The target was the Cgi121 subunit of the *Schizosaccharomyces pombe* EKC/KEOPS complex: MILPLFPETQVHVFVYENVSNCAAIHEQLISQNPIYDYAFLDAATILYKKQVYSAIIRALEDRRDEQMKTKTIHSEVILSLSPKTEISSAFRQFSMTKKSKNIVVVKIDSKLTEEEEFERLDKLVEGNRVEFSDEELQKLIDFKVLKKNYKLDPSTLENPLASILSSIALRGYS

The starting binder was a 124-residue nanobody: QVQLVESGGGLVQAGGSLRLSCAASGRTFSSYAMAWFRRAPGKEREFVAAISWSGGSTFYTDSVKGRFTISRDHAKNTVSLQMNSLRPEDTAVYYCAAEPGYSLFDTASEYDYWGQGTRVTVSA

Co-folded model of the target and the binder:
Amino acid sequence: MILPLFPETQVHVFVYENVSNCAAIHEQLISQNPIYDYAFLDAATILYKKQVYSAIIRALEDRRDEQMKTKTIHSEVILSLSPKTEISSAFRQFSMTKKSKNIVVVKIDSKLTEEEEFERLDKLVEGNRVEFSDEELQKLIDFKVLKKNYKLDPSTLENPLASILSSIALRGYS
Amino acid sequence: QVQLVESGGGLVQAGGSLRLSCAASGRTFSSYAMAWFRRAPGKEREFVAAISWSGGSTFYTDSVKGRFTISRDHAKNTVSLQMNSLRPEDTAVYYCAAEPGYSLFDTASEYDYWGQGTRVTVSA
Repeated sequence: MILPLFPETQVHVFVYENVSNCAAIHEQLISQNPIYDYAFLDAATILYKKQVYSAIIRALEDRRDEQMKTKTIHSEVILSLSPKTEISSAFRQFSMTKKSKNIVVVKIDSKLTEEEEFERLDKLVEGNRVEFSDEELQKLIDFKVLKKNYKLDPSTLENPLASILSSIALRGYS
Repeated sequence: QVQLVESGGGLVQAGGSLRLSCAASGRTFSSYAMAWFRRAPGKEREFVAAISWSGGSTFYTDSVKGRFTISRDHAKNTVSLQMNSLRPEDTAVYYCAAEPGYSLFDTASEYDYWGQGTRVTVSA
């Protein structure tokens, strides 16, 4: 996908369900294996496509403006999902863990087509690819986790999108 | 939740200028990306310009680059479109649009909130 603000930056987003090897992937991420240079998110924390795109755009703007707080663009996406500025909290809340079952995987600055990137990623992830869509994400979300991560109250739970996107946009500026 | 009201349209001769304004109401306006779209007679709605919530990022359709400037004023809760060097093909109803967060797309379906539009007519 090409984002209008960053037309030379190719971005791919993949969703996998029923992933059996998150522990192995997690070890590779800790080892900083360059083959695993993606953002691996726990799908239990992601309800909307716009949630992911807003974090990507914020990360790319922070990179452009030399305001990144983490070492890689992919780690910056993970931070950008958080309403808070603490890096360790963002990773605990949004990153794939050893116990994750469903994941959202983001590749920024891809040199490959979506299908070529998928072929590479599919060698790393043991699970079933599903569409990156609000319909599929709704099946994988944990609403208790979503409410906690974004401090949603009952009045916002029917359509939390605006609250979530505002939290992403205003992080560090309120 | 968010209400948008455009103003500043009118009749202007080719080569002239107009400034469109979009007043937003709602407590979360400061976190919204804003855009202008236009619909010419007999045509589909097309993207004109967008601005990020902070004002730090803007982008324009090619036909208006260098002539149109989008800006925003957080204190007044407004977004503006300065249109210079107007041409007859700029004649359209201009719509202000908004969506929460950083999603700066040039596709109308990505925007959740819309104004009623303001008419701009550029005479030869």

The target site comprised helical residues from Lys50 to Asp65 and from Ala162 to Leu170, together with loop residues including Met1, Leu3, Pro4, Leu5, Gln67 and Tyr173. Numbering is sequential along each chain. All structures and binding outcomes were computed, and none was measured experimentally.

## Trial 1: W53R + F105I

These substitutions replaced aromatic residues in CDR2 and CDR3 of the starting design, which could not be placed reliably on the target. The variant was predicted to fare just as poorly. Its position also remained uncertain, and neither change was kept.

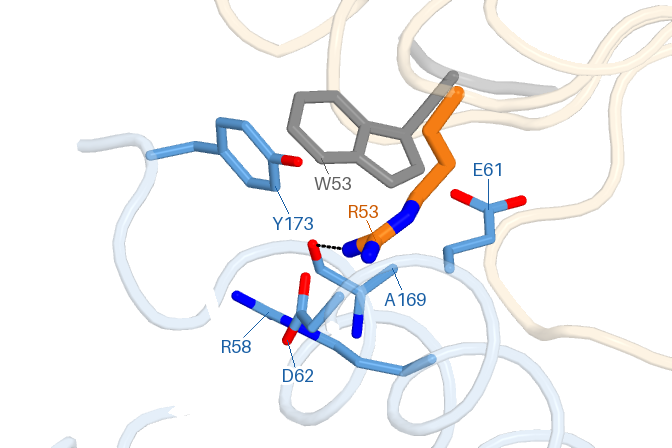
W53R near target Arg58, Glu61 and Tyr173, with the old binder overlaid on the new pose (old side chain gray, new orange, target blue). Dashes in these pictures mark polar contacts in a single prediction; the text counts only contacts that most of the models share.

## Trial 2: R27F + S54R

One arginine was removed from CDR1 and another added to CDR2, at positions without established contacts. The pair left predicted binding equally poor. No credible interface emerged, and the starting design was retained.

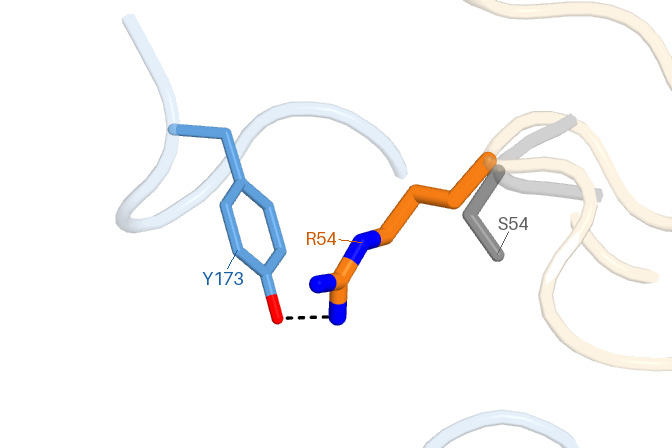
S54R beside target Tyr173.

## Trial 3: S30T + S54R

S54R was next paired with a conservative CDR1 change, again replacing residues of unknown contacts. Modelling suggested slightly enhanced recognition, making this the best design so far. The pose was still too uncertain to explain the gain.

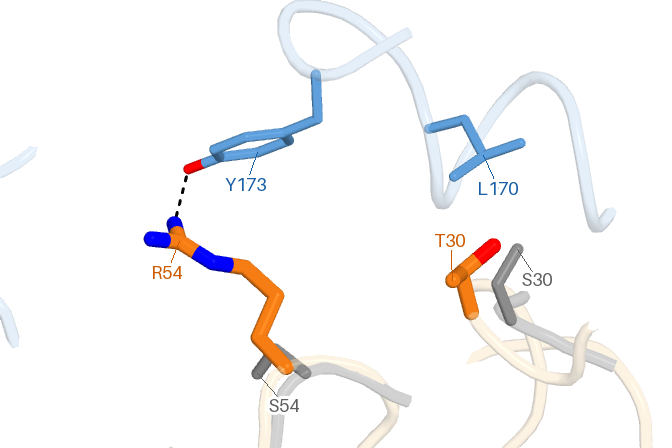
S30T and S54R with target Leu170 and Tyr173.

## Trial 4: T58I + Y102W

Binder Thr58 in CDR2 and Tyr102 in CDR3, neither with assignable partners, became more hydrophobic. The variant slightly underperformed the best design so far in the predictions and was dropped. No dependable structure showed why.

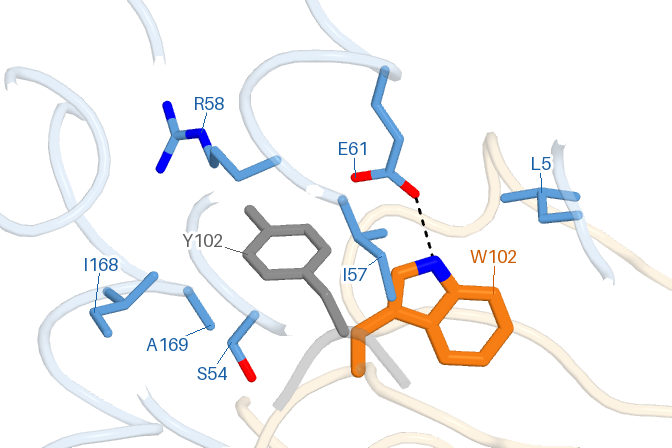
Y102W among target Ile57, Arg58, Glu61 and Ala169.

## Trial 5: T30S + S31G

Two adjacent CDR1 side chains, their contacts unresolved, were shortened. This had essentially no effect on computed binding. The placement stayed ambiguous, and the pair was not adopted.

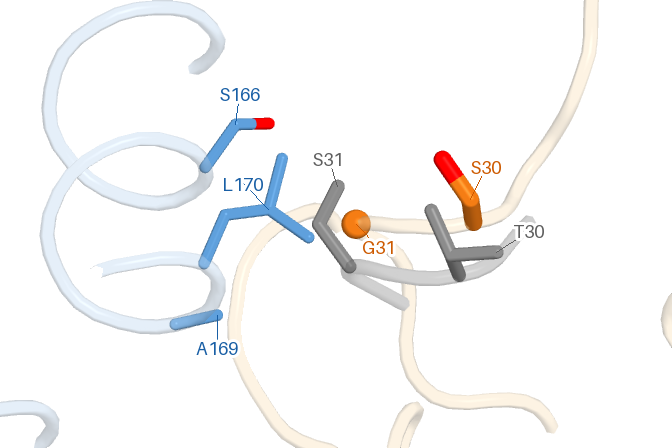
T30S and S31G near target Ser166, Ala169 and Leu170.

## Trial 6: R54W + Y102E

CDR2 lost a positive charge and CDR3 gained a negative one, at positions still lacking defined partners. The model suggested that this hindered recognition, and both changes were discarded. Without a trustworthy pose, the cause remained open.

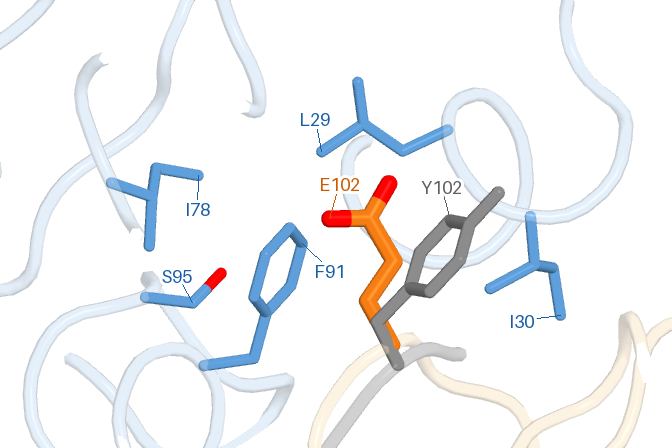
Y102E near target Leu29, Ile78 and Phe91, with the old binder overlaid on the new pose.

## Trial 7: T30S + F105W

Serine was restored in CDR1 and a CDR3 ring enlarged; neither outgoing residue had reliable contacts. The variant was predicted to outbind the best design so far and replaced it.

An interface could now be described. Binder Trp105 lay against target Met1, Leu3, Pro4 and Tyr53, while binder Ser30 grazed target Leu170. Covering this largely nonpolar patch with a broad ring plausibly helped, although the two substitutions were not separated.

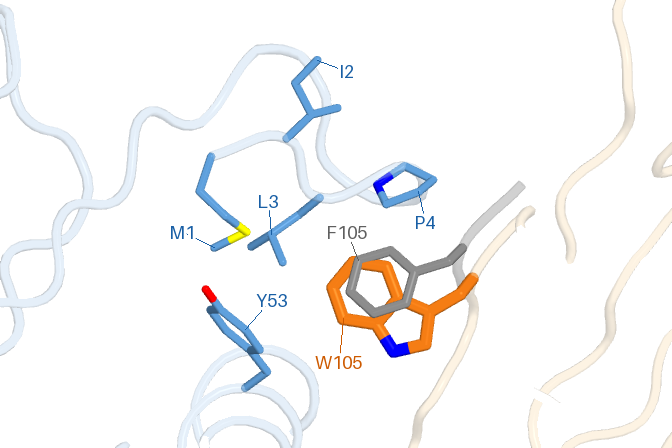
F105W with target Met1, Leu3, Pro4 and Tyr53.

## Trial 8: A50T + W105F

Ala50 in CDR2, which had no persistent partner, became threonine, while binder Trp105 on the nonpolar patch reverted to phenylalanine. Together these improved predicted binding and were carried forward.

Phe105 retained target Met1 and Tyr53, and Thr50 brushed target Leu5. Binder Leu104 exchanged target Leu5 for Lys50 and Tyr53, suggesting that CDR3 had settled more favorably. Tryptophan was evidently not required for a defined pose.

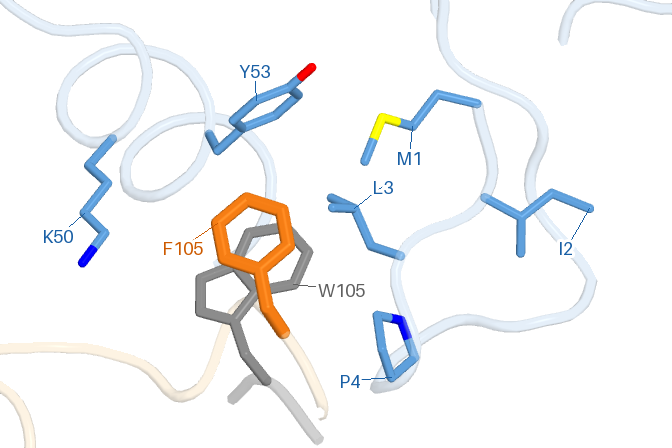
W105F with target Met1, Lys50 and Tyr53.

## Trial 9: S31G + T50A + S103A

Each CDR lost a hydroxyl. Binder Ser31 had hydrogen-bonded to target Ser166 and rested against Leu170, whereas binder Thr50 and Ser103 only skimmed target Leu5. Modelling indicated poorer recognition, and the set was rejected.

Gly31 made only glancing contacts, neither alanine engaged the target steadily, and binder Gly56 lost its backbone hydrogen bond to target Arg64. The uncompensated loss of hydrogen bonds may explain the decline.

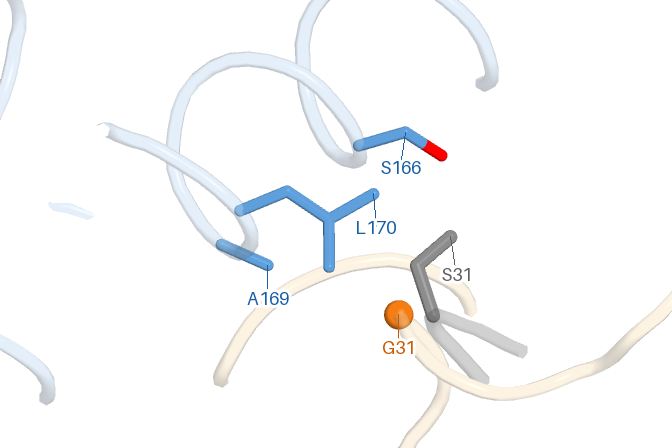
S31G beside target Ser166, Ala169 and Leu170.

## Trial 10: T50A + F59W + S103A

The two alanine substitutions near target Leu5 were repeated alongside enlargement of CDR2 Phe59, which lay against target Pro4. The variant roughly matched the best design so far in predicted binding and was not kept.

Trp59 reached target Pro4 and Leu5, and binder Glu110 gained packing against target Lys50. Binder Arg54 lost both a salt bridge to target Glu61 and an unfavorable approach to Arg58. Gains and losses may have cancelled.

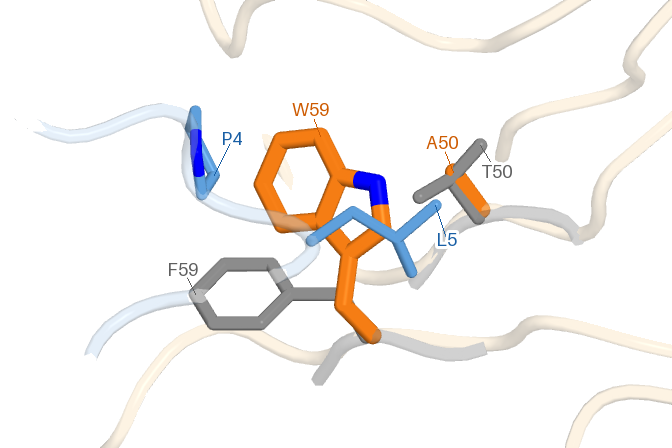
F59W and T50A with target Pro4 and Leu5.

## Trial 11: T50A + G56S

Both substitutions fell in CDR2, where Thr50 lightly touched target Leu5 and the Gly56 backbone bonded to target Arg64. Their introduction impaired computed binding, so neither was retained.

The binder could no longer be placed with confidence, leaving no contacts to interpret. Glycine permits backbone conformations that serine disfavors, but the loss could not be assigned to either change alone.

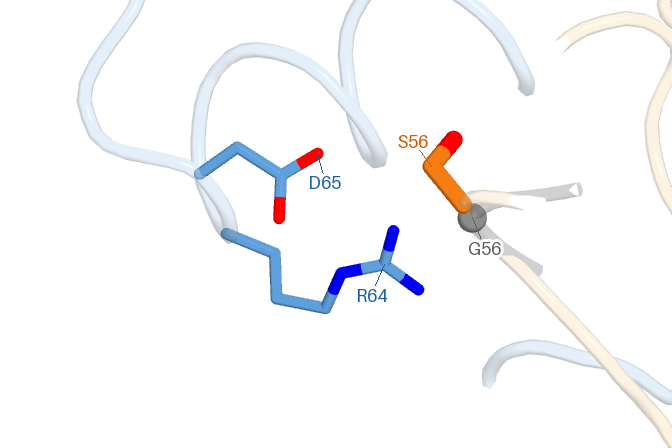
G56S near target Arg64 and Asp65.

## Trial 12: S30K + D106N

Ser30 in CDR1 had no stable partner, and Asp106 in CDR3 scarcely reached target Pro4. The model suggested that their replacement greatly enhanced recognition, giving a new best design so far.

Lys30 now rested against target Leu170 and Asn106 against target Pro4, while binder Phe105 gained target Leu3. Lysine's long methylene chain can cover a leucine, and a neutral amide probably suited the nonpolar surroundings better than a carboxylate. The shared gain came despite losing the contact of binder Ser57 with target Leu5 and the salt bridge from binder Glu110 to target Lys50.

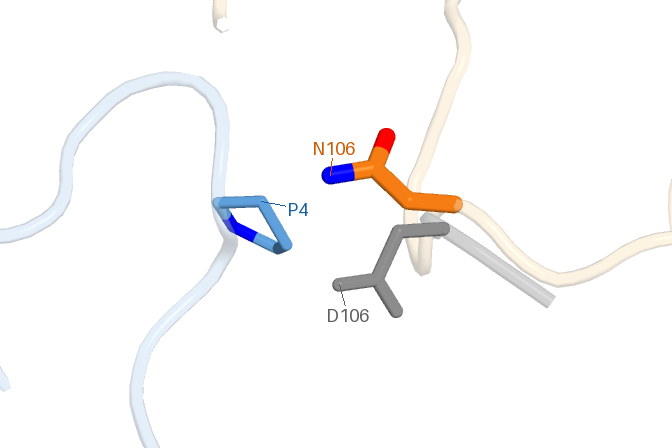
D106N beside target Pro4.

## Trial 13: S31W + G56Q + P100A + Y102L + N106I

Binder Ser31 and Gly56 had hydrogen-bonded to target Ser166 and Arg64, respectively. In CDR3, Pro100 met target Ala162, Asn106 met target Pro4, and Tyr102 nestled among target Ser54, Ile57, Arg58, Glu61 and Ala169, hydrogen-bonding to Glu61. The variant was predicted to underperform the best design so far by a wide margin and was discarded.

The pose shifted. Leu102 contacted target Ser54, Ile168 and Ala169 but no longer Ile57, Arg58 or Glu61. Hydrogen bonds from binder positions 31 and 53 disappeared, and binder Leu104 left target Lys50 and Tyr53, although Gln56 gained a bond to target Glu61. Losing the tyrosine's ring and hydroxyl was a plausible cause, but the simultaneous changes prevented attribution.

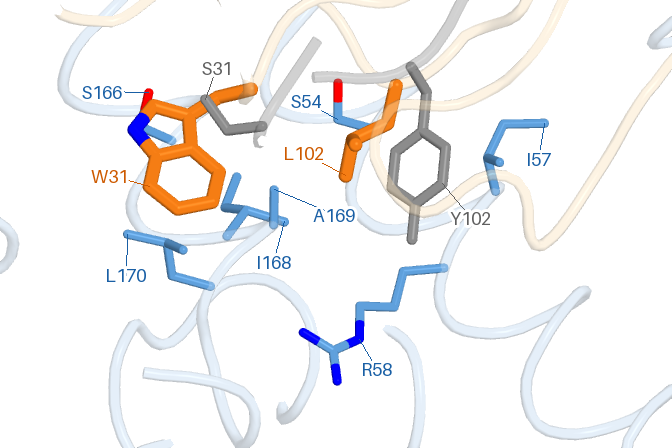
Y102L and S31W with target Ser54, Ile57, Ser166 and Ala169.

## Trial 14: R27S + S31G + G56S + S103A + L104I

In CDR1, Arg27 had no lasting contact and Ser31 bonded to target Ser166. Binder Gly56 bonded to target Arg64, while in CDR3 Ser103 grazed target Leu5 and Leu104 lay against target Lys50 and Tyr53. The combined substitutions improved predicted binding and were all carried forward.

Ser56 preserved the backbone bond and added a hydrogen bond to target Glu61, which also gained a bond from binder Ser52 and packing from binder Arg54. Ile104 kept leucine's partners, Gly31 and Ala103 touched only lightly, and Ser27 remained unengaged. The richer network around Glu61 may have outweighed the lost Ser166 bond and the separation of binder Phe105 from target Leu3. S31G, G56S and S103A had each appeared in losing combinations containing T50A, so their effects may have depended on context.

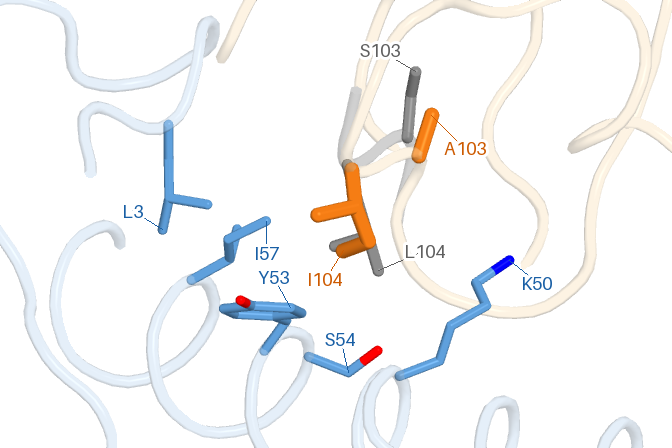
L104I and S103A with target Lys50, Tyr53 and Ile57.

## Trial 15: S27F + I104V

The unengaged CDR1 Ser27 became aromatic, and CDR3 Ile104, lying against target Lys50 and Tyr53, was shortened. Modelling suggested essentially unchanged recognition, and the pair was not adopted.

Phe27 found no steady partner and Val104 kept the same neighbors, which probably explained the tolerance. Binder Arg54 gained a salt bridge to target Asp65 while losing its packing against Glu61 and its proximity to Arg58.

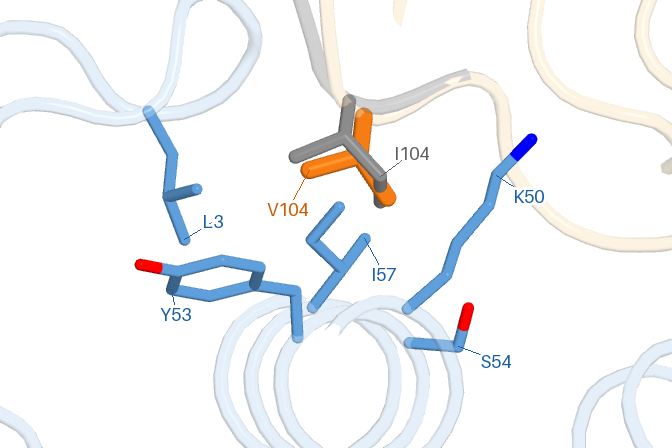
I104V beside target Lys50 and Tyr53.

## The resulting design

The best design overall came from trial 14 and was predicted to bind far better than the starting nanobody, through a confidently modelled interface. It carried R27S + S30K + S31G + A50T + S54R + G56S + S103A + L104I + D106N.

Its sequence was: QVQLVESGGGLVQAGGSLRLSCAASGSTFKGYAMAWFRRAPGKEREFVATISWRGSSTFYTDSVKGRFTISRDHAKNTVSLQMNSLRPEDTAVYYCAAEPGYAIFNTASEYDYWGQGTRVTVSA

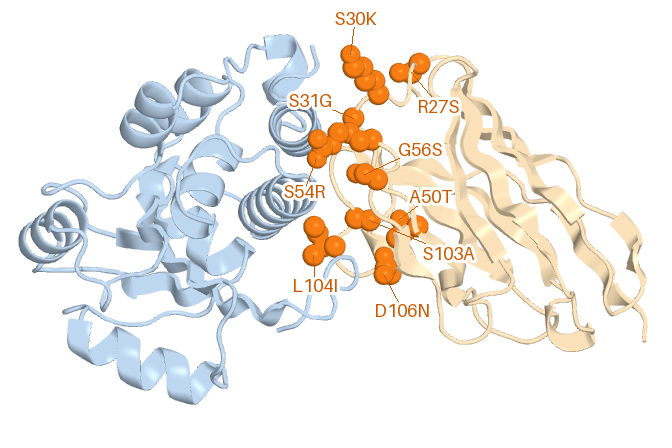
The final complex, with the target pale blue, the binder pale orange and side chains differing from the start as orange spheres.

The predictions favored hydrogen-bond donors around target Glu61, supplied by binder Ser52, Ser56, Ser57 and Tyr102. Binder Arg54 added salt bridges to target Glu61 and Asp62 despite nearby Arg58, and binder Glu99 paired with target Lys50. Aromatic binder residues provided much of the packing: Trp53 against target Ala169, Leu170 and Tyr173, Tyr102 against the helices, Phe59 against target Pro4, and Phe105 against target Met1 and Tyr53.

Elsewhere on the binder, the predictions favored a long side chain at position 30 together with a neutral amide at 106, and accepted several branched aliphatic residues at 104. Added bulk at 27 or 59 brought no evident benefit. They argued against combinations that replaced Tyr102 or removed interfacial hydrogen bonds without compensation, and no variant giving up Thr50 improved. Because every trial combined substitutions, these preferences for individual positions remained inferences.